The binder covered a surface on a DUF7668 domain-containing protein from Myxococcota where several strands lay side by side, bordered by charged loops and a stretch of helix. The structures and binding effects described here were predicted by computation, and none was measured in a laboratory.

The target sequence, possibly one domain of the protein, was: MDVKLMGQVRRLIEDLAAGRYAAIAADGRAGRLTEAELRTAVEQYGRTLVPMPSDGERLVAIHEQTSQPDAVTLDVPLWTREEGRSDLTLSVTAIKQGEAYTVEVDDLHVL

The starting minibinder, 68 residues long, was: MTVEEAKELFRRIVYLDREEYKKLYYEIINALQELLGLDFRDALAYLKKEEPEAYKKRAEYRRRRLEQ

Backbone model:
């Protein structure tokens, strides 16, 4: 996986773990979710999100479910203080724009 | 398959193991995309709006298995 893309994913998870939902929504990373929907999805799970550990990157899967030619979908397992690797999973659409990536949340969902 | 059949299938898979559930879940989302003319994200939103209890049952099921 591209280092810049993984960096964007890690930053998104750090913001989620810190409860910075307004920032995620303000810069477009919430995709089609509102700040309130994003907050609800995280808080209803009822566990404490933590940053992805250094070896957690190998669990991120690329998923070919987007109709956009410059985009990929990522399945990103989340991690919690209480569980370690959680069943809560972040679906992310990643779009390459020039040399950079933008990321948008599709969904938070228990798999 | 019809939209109602896709939703019924979703309600039936909530107790499957993670890998079986994941495979069928995304097949259901893809089916809804075709049936309703929705992109991936809108199909996700549709199913969450239409089947909130199934999502809740899935989450409760996985939580109980982790506690055992």
């Amino acid at each position: 996986m591209d280092v810049k893309l993984m960096g964007q994913v890690r930053r998104l998870i750090e913001d989620l773990a810190a409860g910075r939902y307004a920032a995620i929504a303000a810069d477009g990373r919430a995709g089609r979710l509102t700040e309130a929907e994003l907050r609800t999805a995280v808080e209803q799970y009822g566990r404490t999100l933590v940053p992805m550990p250094s070896d957690g990157e190998r669990l991120v899967a690329i998923h070919e479910q987007t109709s956009q030619p410059d985009a990929v979908t990522l399945d990103v397992p989340l991690w919690t203080r209480e569980e370690g690797r959680s069943d809560l999973t972040l679906s992310v659409t990643a779009i390459k724009q020039g040399e950079a990536y933008t990321v948008e949340v599709d969904d938070l969902h228990v798999l | 398959m019809t939209v109602e059949e896709a939703k019924e299938l979703f309600r039936r898979i909530v107790y499957l193991d993670r890998e079986e559930y994941k495979k069928l879940y995304y097949e259901i989302i893809n089916a809804l995309q075709e049936l309703l003319g929705l992109d991936f994200r809108d199909a996700l939103a549709y199913l969450k709006k239409e089947e909130p209890e199934a999502y809740k049952k899935r989450a409760e099921y996985r939580r109980r298995r982790l506690e055992q």

The binder's second helix lay against target His109 and Leu111, its third crossed the strands around target Thr73 and Asp106, and its fourth reached from target Val110 to Arg47. Each design was made by mutating the running best, initially this starting binder.

The first design put threonine in place of Tyr25 in the second helix and valine in place of Arg58 in the fourth. The pair was predicted to weaken binding greatly. The tyrosine had rested against target His109, and the arginine had hydrogen-bonded to the backbone of target Leu111. The shorter replacements probably could not span those distances, but the model gave no reliable placement to inspect.

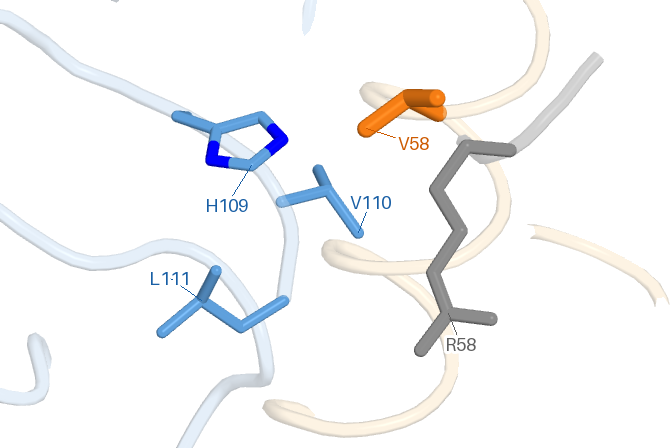
Valine (orange) in place of binder Arg58 (gray) is shown near target His109, Val110 and Leu111 (blue), with the variant laid onto the earlier pose. Here and below, any dashes link polar atoms that lie close in one sampled model; the discussion ignores those that don't recur across predictions.

With glutamine in place of Arg41 in the third helix and aspartate in place of Arg63 in the fourth, the binder was far less likely to bind, by the model. Its position became uncertain. Binder Arg41 had formed salt bridges with target Glu104 and Asp106, which neutral glutamine could not reproduce. Binder Arg63 had hydrogen-bonded to the backbone of target Tyr45, so either loss might have mattered.

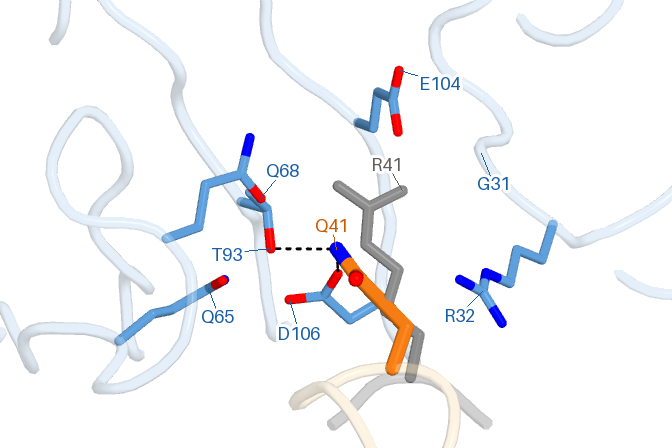
Glutamine in place of binder Arg41 is shown with target Arg32, Thr93, Glu104 and Asp106.

Glutamine in place of Asp39, in the loop before the third helix, together with tyrosine in place of Arg58, was predicted to weaken binding. The mutations removed a charge that had paired with target Arg32 and the side chain that had bonded to the backbone of target Leu111. Without a dependable complex, any new contacts remained unknown.

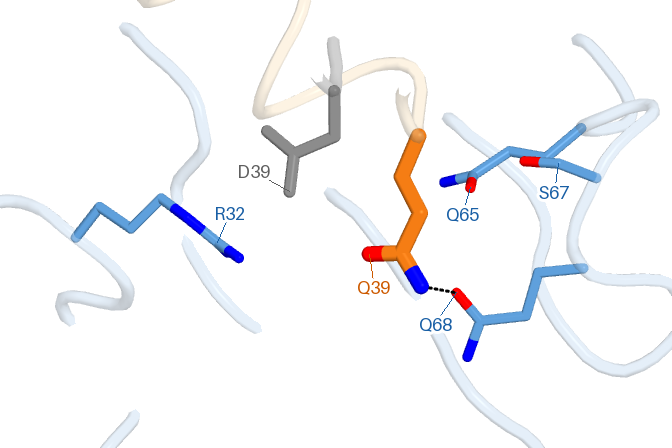
Glutamine in place of binder Asp39 is shown near target Arg32, Gln65 and Ser67.

Next came glutamate in place of both Arg18, in the second helix, and Asp39. Predicted binding fell sharply, and no trustworthy arrangement emerged. Binder Arg18 had formed a salt bridge with target Asp87, so reversing its charge plausibly caused repulsion. The loop mutation preserved charge but added length, and its share of the loss could not be separated.

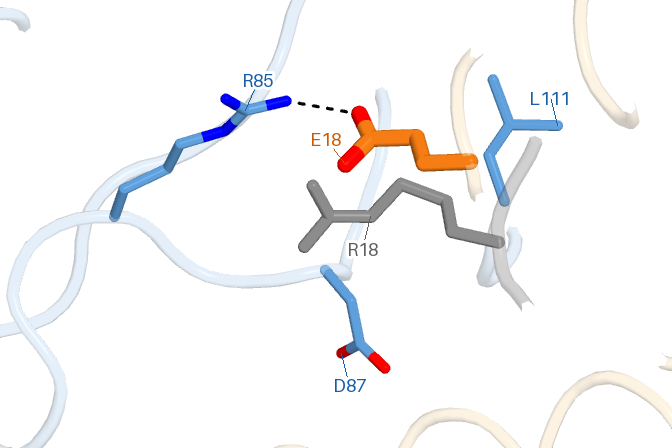
Glutamate in place of binder Arg18 is shown with target Arg85, Asp87 and Leu111.

Proline in place of Arg18 and glutamate in place of Lys22, a helical turn apart, left predicted binding about the same. The proline made no lasting contact, while the glutamate stayed against target Leu111 but lost the lysine's salt bridge to target Asp75. New hydrogen bonds from binder Asp39 to target Ser67 may have compensated. Binder Arg18 was thus dispensable in this combination, although neither mutation was kept.

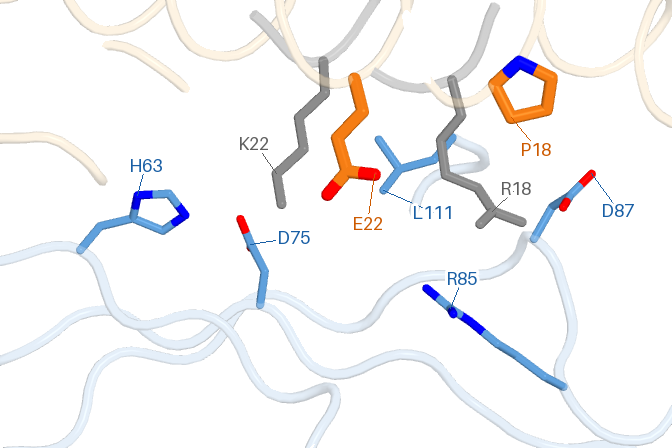
Proline in place of binder Arg18 and glutamate in place of binder Lys22 are shown near target Asp75, Asp87 and Leu111.

Leucine in place of Tyr26 in the second helix and tyrosine in place of Leu66 in the fourth made little difference to predicted binding. Binder position 26 went from grazing target Asp75 to grazing target His63. The new tyrosine settled against target Glu83 and Asp87, which the old leucine had only brushed, but closer contact brought no net benefit.

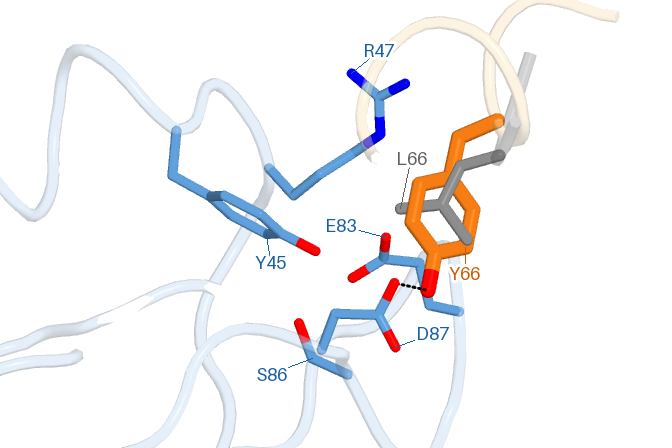
Tyrosine in place of binder Leu66 is shown near target Glu83 and Asp87, with the old binder laid onto the new pose.

A design with aspartate in place of Arg18 and isoleucine in place of Leu32 was much less likely to bind, by the model. It could not be placed with confidence. Binder Leu32, in the second helix, had made no consistent target contact, so suspicion fell mainly on the negative charge introduced near target Asp87. The starting binder remained the running best.

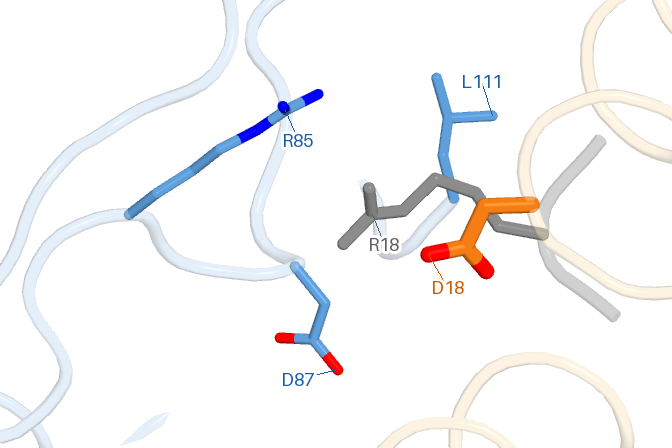
Aspartate in place of binder Arg18 is shown with target Arg85, Asp87 and Leu111.

Threonine in place of Tyr26 and aspartate in place of Glu67, near the end of the fourth helix, were predicted to strengthen binding. The threonine nestled against target His63, and the shorter acid retained the salt bridge to target Arg47. Elsewhere, binder Glu19 gained a salt bridge to target Arg85, while binder Lys22 lost its own to target Asp75. Neither mutation could be credited alone, and both entered the running best.

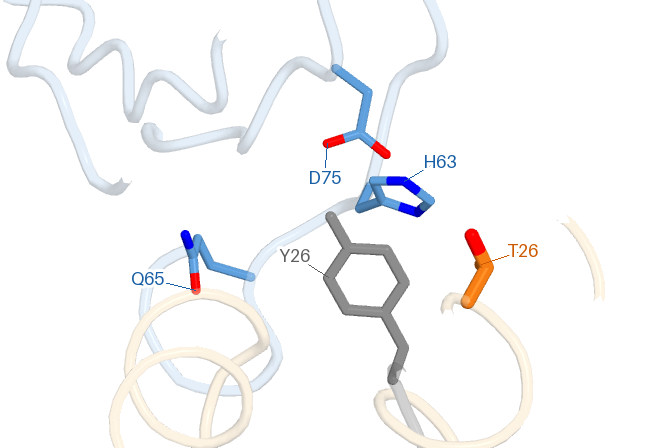
Threonine in place of binder Tyr26 is shown beside target His63, Gln65 and Asp75.

Asparagine in place of Phe40, at the start of the third helix, lowered the predicted likelihood of binding. The phenyl ring had lain across target His63 and Thr73, whereas asparagine only skimmed target Gln65 and Asp106. A small polar side chain apparently could not replace a broad ring on these strands, and the mutation was dropped.

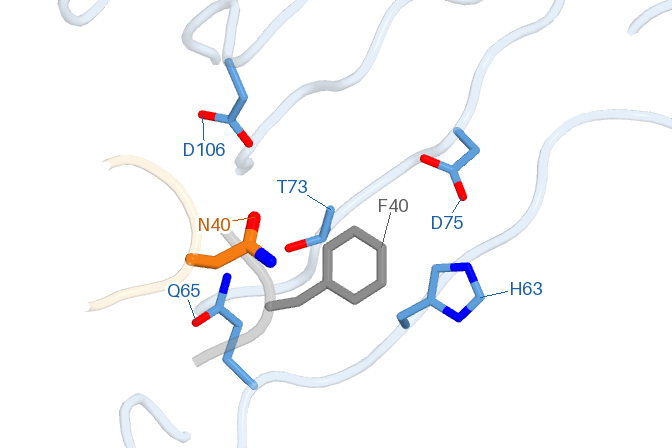
Asparagine in place of binder Phe40 is shown with target His63, Gln65, Thr73 and Asp106.

Tyrosine in place of Phe40 made the binder more likely to bind, by the model. It preserved the ring's packing against target His63 and Thr73 and added hydrogen bonds to target His63 and Asp75. Since the two side chains differed only by a hydroxyl, those bonds were the likely source of the gain. This design became the running best.

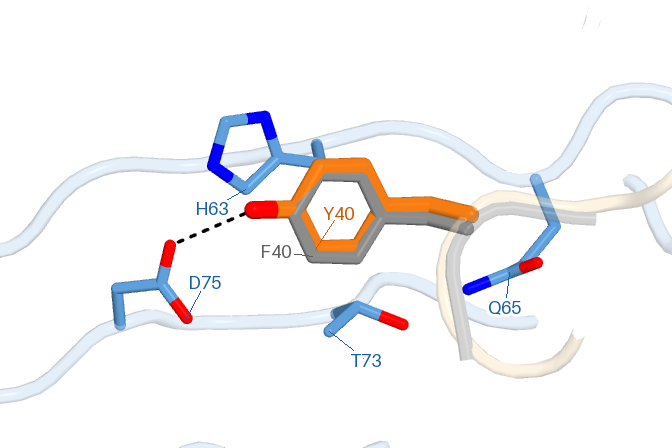
Tyrosine in place of binder Phe40 is shown with target His63, Thr73 and Asp75.

Valine in place of Ala45, in the third helix, was predicted to weaken binding. Both residues made only glancing contact with target Arg32, so the local contacts did not explain the result. Valine's poorer fit to helical geometry may have contributed, as may the loss of a backbone hydrogen bond from binder Arg41 to target Arg32. Alanine stayed.

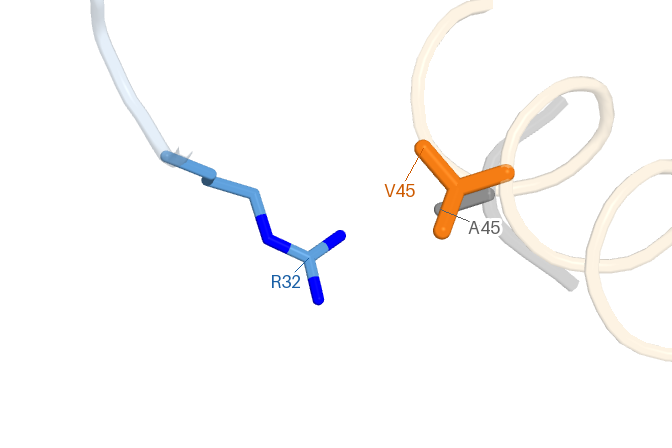
Valine in place of binder Ala45 is shown beside target Arg32.

Tyrosine in place of Thr26, restoring the original residue, was combined with phenylalanine in place of Ala59 in the fourth helix. Predicted binding strengthened. Alanine had reached only target Val110, whereas phenylalanine also covered target Gln44 and Tyr45, plausibly burying more surface. The restored tyrosine now lay against target His63 and Asp75 and hydrogen-bonded to the latter. Either mutation could have helped, and both passed into the running best.

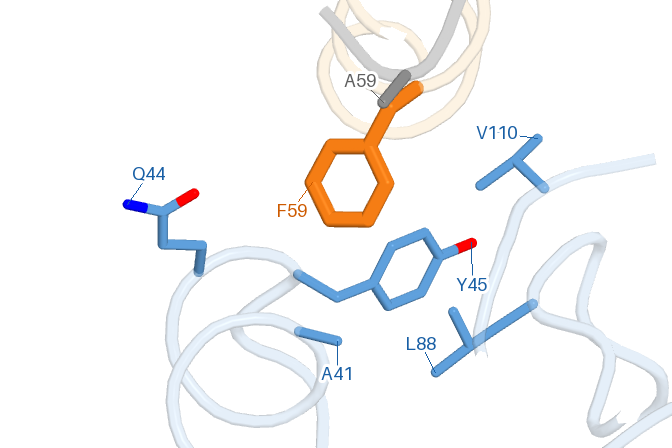
Phenylalanine in place of binder Ala59 is shown among target Gln44, Tyr45 and Val110.

Aspartate in place of Arg18 and arginine in place of Phe59 were predicted to weaken binding severely. The salt bridge to target Asp87 gave way to two neighbouring negative charges. The new arginine also lost the ring's contacts with target Gln44 and Tyr45 and scarcely reached target Val110. Repulsion and lost packing probably both contributed.

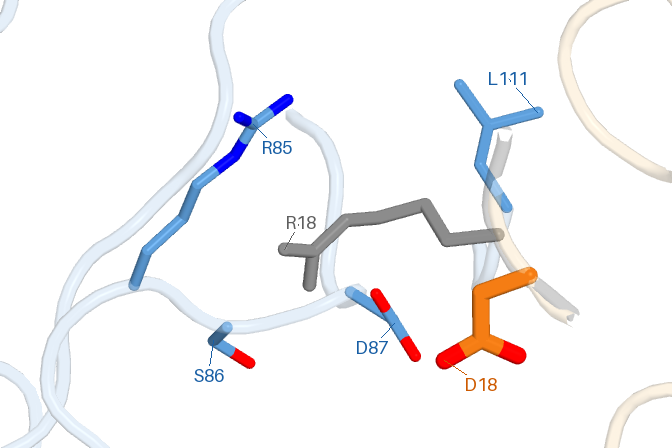
Aspartate in place of binder Arg18 is shown near target Arg85, Ser86 and Asp87.

By the model, lysine in place of Arg41 and alanine in place of Asp67 made binding less likely. Lysine still touched target Arg32 and Asp106, but lacked the salt bridges to target Glu104 and Asp106 and the hydrogen bond to target Thr93. Its single amino group seemed a poor substitute for arginine's broad guanidinium. Alanine, however, also gave up the salt bridge to target Arg47, leaving the cause unresolved.

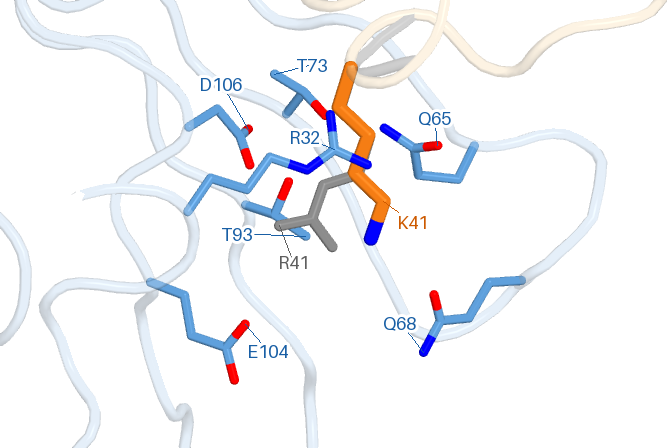
Lysine in place of binder Arg41 is shown with target Arg32, Thr93, Glu104 and Asp106.

Histidine in place of Tyr26 and tyrosine in place of Asp39 brought a large drop in predicted binding. Histidine kept the contact with target His63 and the hydrogen bond to target Asp75. The aspartate's hydrogen bonds to target Thr66 and Ser67, however, were exchanged for simple packing against target Ser67 and Gln68. Binder Tyr40 also lost its bond to target Asp75, suggesting that the disturbance spread.

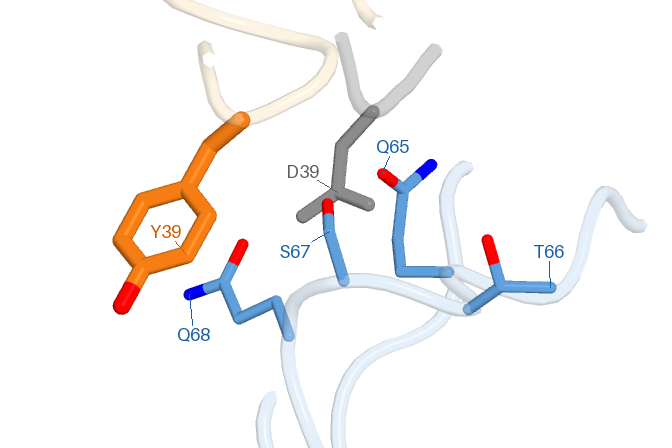
Tyrosine in place of binder Asp39 is shown along target Gln65, Thr66, Ser67 and Gln68.

With asparagine in place of Tyr40 and tryptophan in place of Leu66, the model made binding far less likely. Asparagine lost the contacts with target His63 and Asp75 and hardly met target Thr73, while neighbouring binder Asp39 lost its bonds to the target backbone. Tryptophan kept leucine's contact with target Glu83 but not with target Arg47. The earlier lone asparagine mutation implicated the missing ring as at least part of the cause.

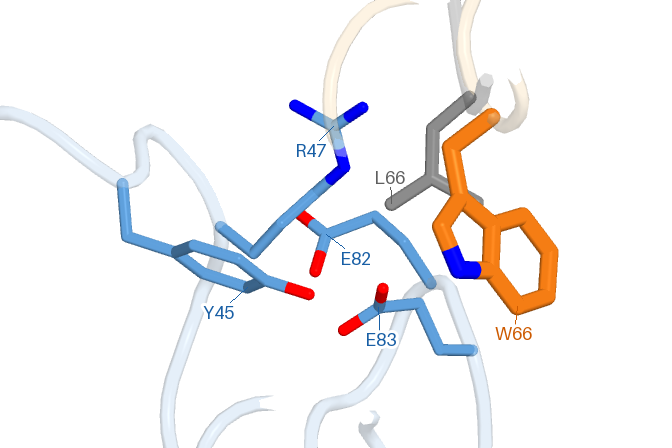
Tryptophan in place of binder Leu66 is shown near target Arg47 and Glu83.

Lysine in place of Arg18 was predicted to weaken binding. It retained the salt bridge to target Asp87, although it no longer rested against target Arg85, and binder Arg58 lost contact with target Val110. These small shifts gave no clear explanation, especially as proline had been tolerated here in an earlier combination.

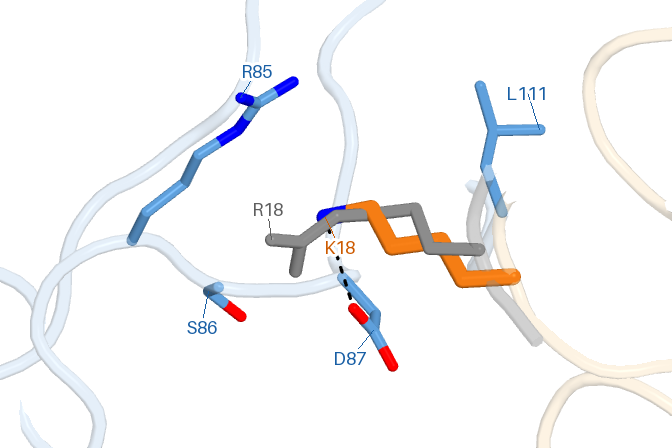
Lysine in place of binder Arg18 is shown with target Arg85, Asp87 and Leu111.

Tyrosine in place of Phe59 left predicted binding essentially unchanged. The ring still covered target Gln44, Tyr45 and Val110, and added hydrogen bonds to the backbone of target Ala41 and Tyr45. Those bonds may only have repaid the cost of removing water from the hydroxyl. Phenylalanine was retained.

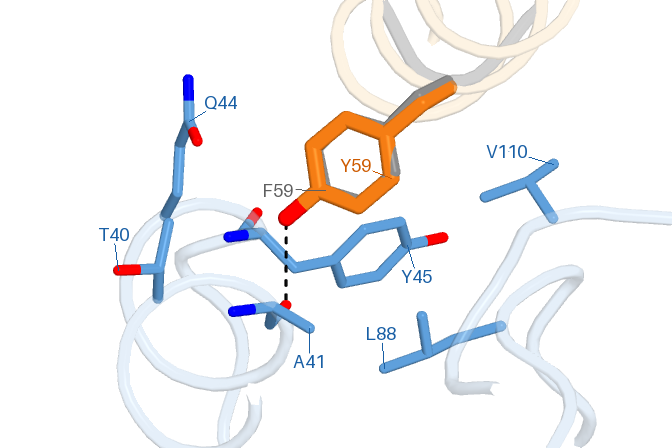
Tyrosine in place of binder Phe59 is shown among target Ala41, Gln44, Tyr45 and Val110.

The best design overall carried tyrosine in place of Phe40, phenylalanine in place of Ala59 and aspartate in place of Glu67, with Tyr26 restored. By the model, it was far more likely to bind than the starting binder.

Its sequence was: MTVEEAKELFRRIVYLDREEYKKLYYEIINALQELLGLDYRDALAYLKKEEPEAYKKRFEYRRRRLDQ

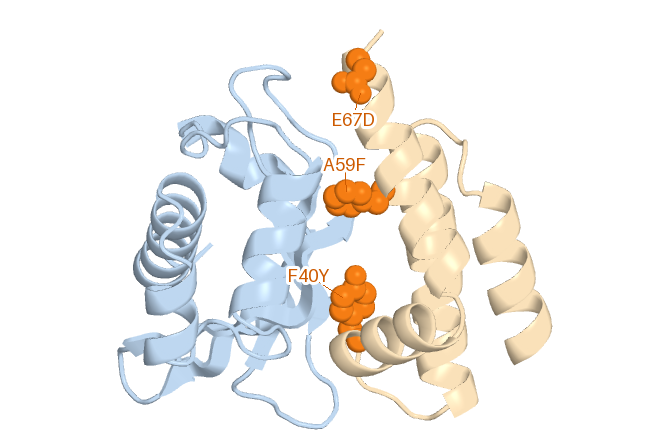
The whole final complex is shown with the target in pale blue, the binder in pale orange and the side chains that differ from the start as orange spheres.

The predictions favored a binder anchored by positions 39 to 41. The clearest preference was for tyrosine at 40, with its ring on target His63 and Thr73 and its hydroxyl bonded to target Asp75. Beside it, aspartate at 39 bonded to target Thr66 and Ser67, and arginine at 41 paired with target Glu104 and Asp106. Phenylalanine or tyrosine at binder position 59 suited the patch around target Tyr45 and Val110, and an acid at 67 complemented target Arg47, although the benefits at 39, 41, 59 and 67 were inferred from paired mutations. Arginine was preferred to lysine at binder position 18, while position 26 appeared more accommodating.

The predictions disfavored asparagine at binder position 40 and valine at 45. On the evidence of paired mutations, they also argued against an acid at 18 facing target Asp87, a longer or bulkier side chain at 39, glutamine or lysine at 41, and arginine at 59.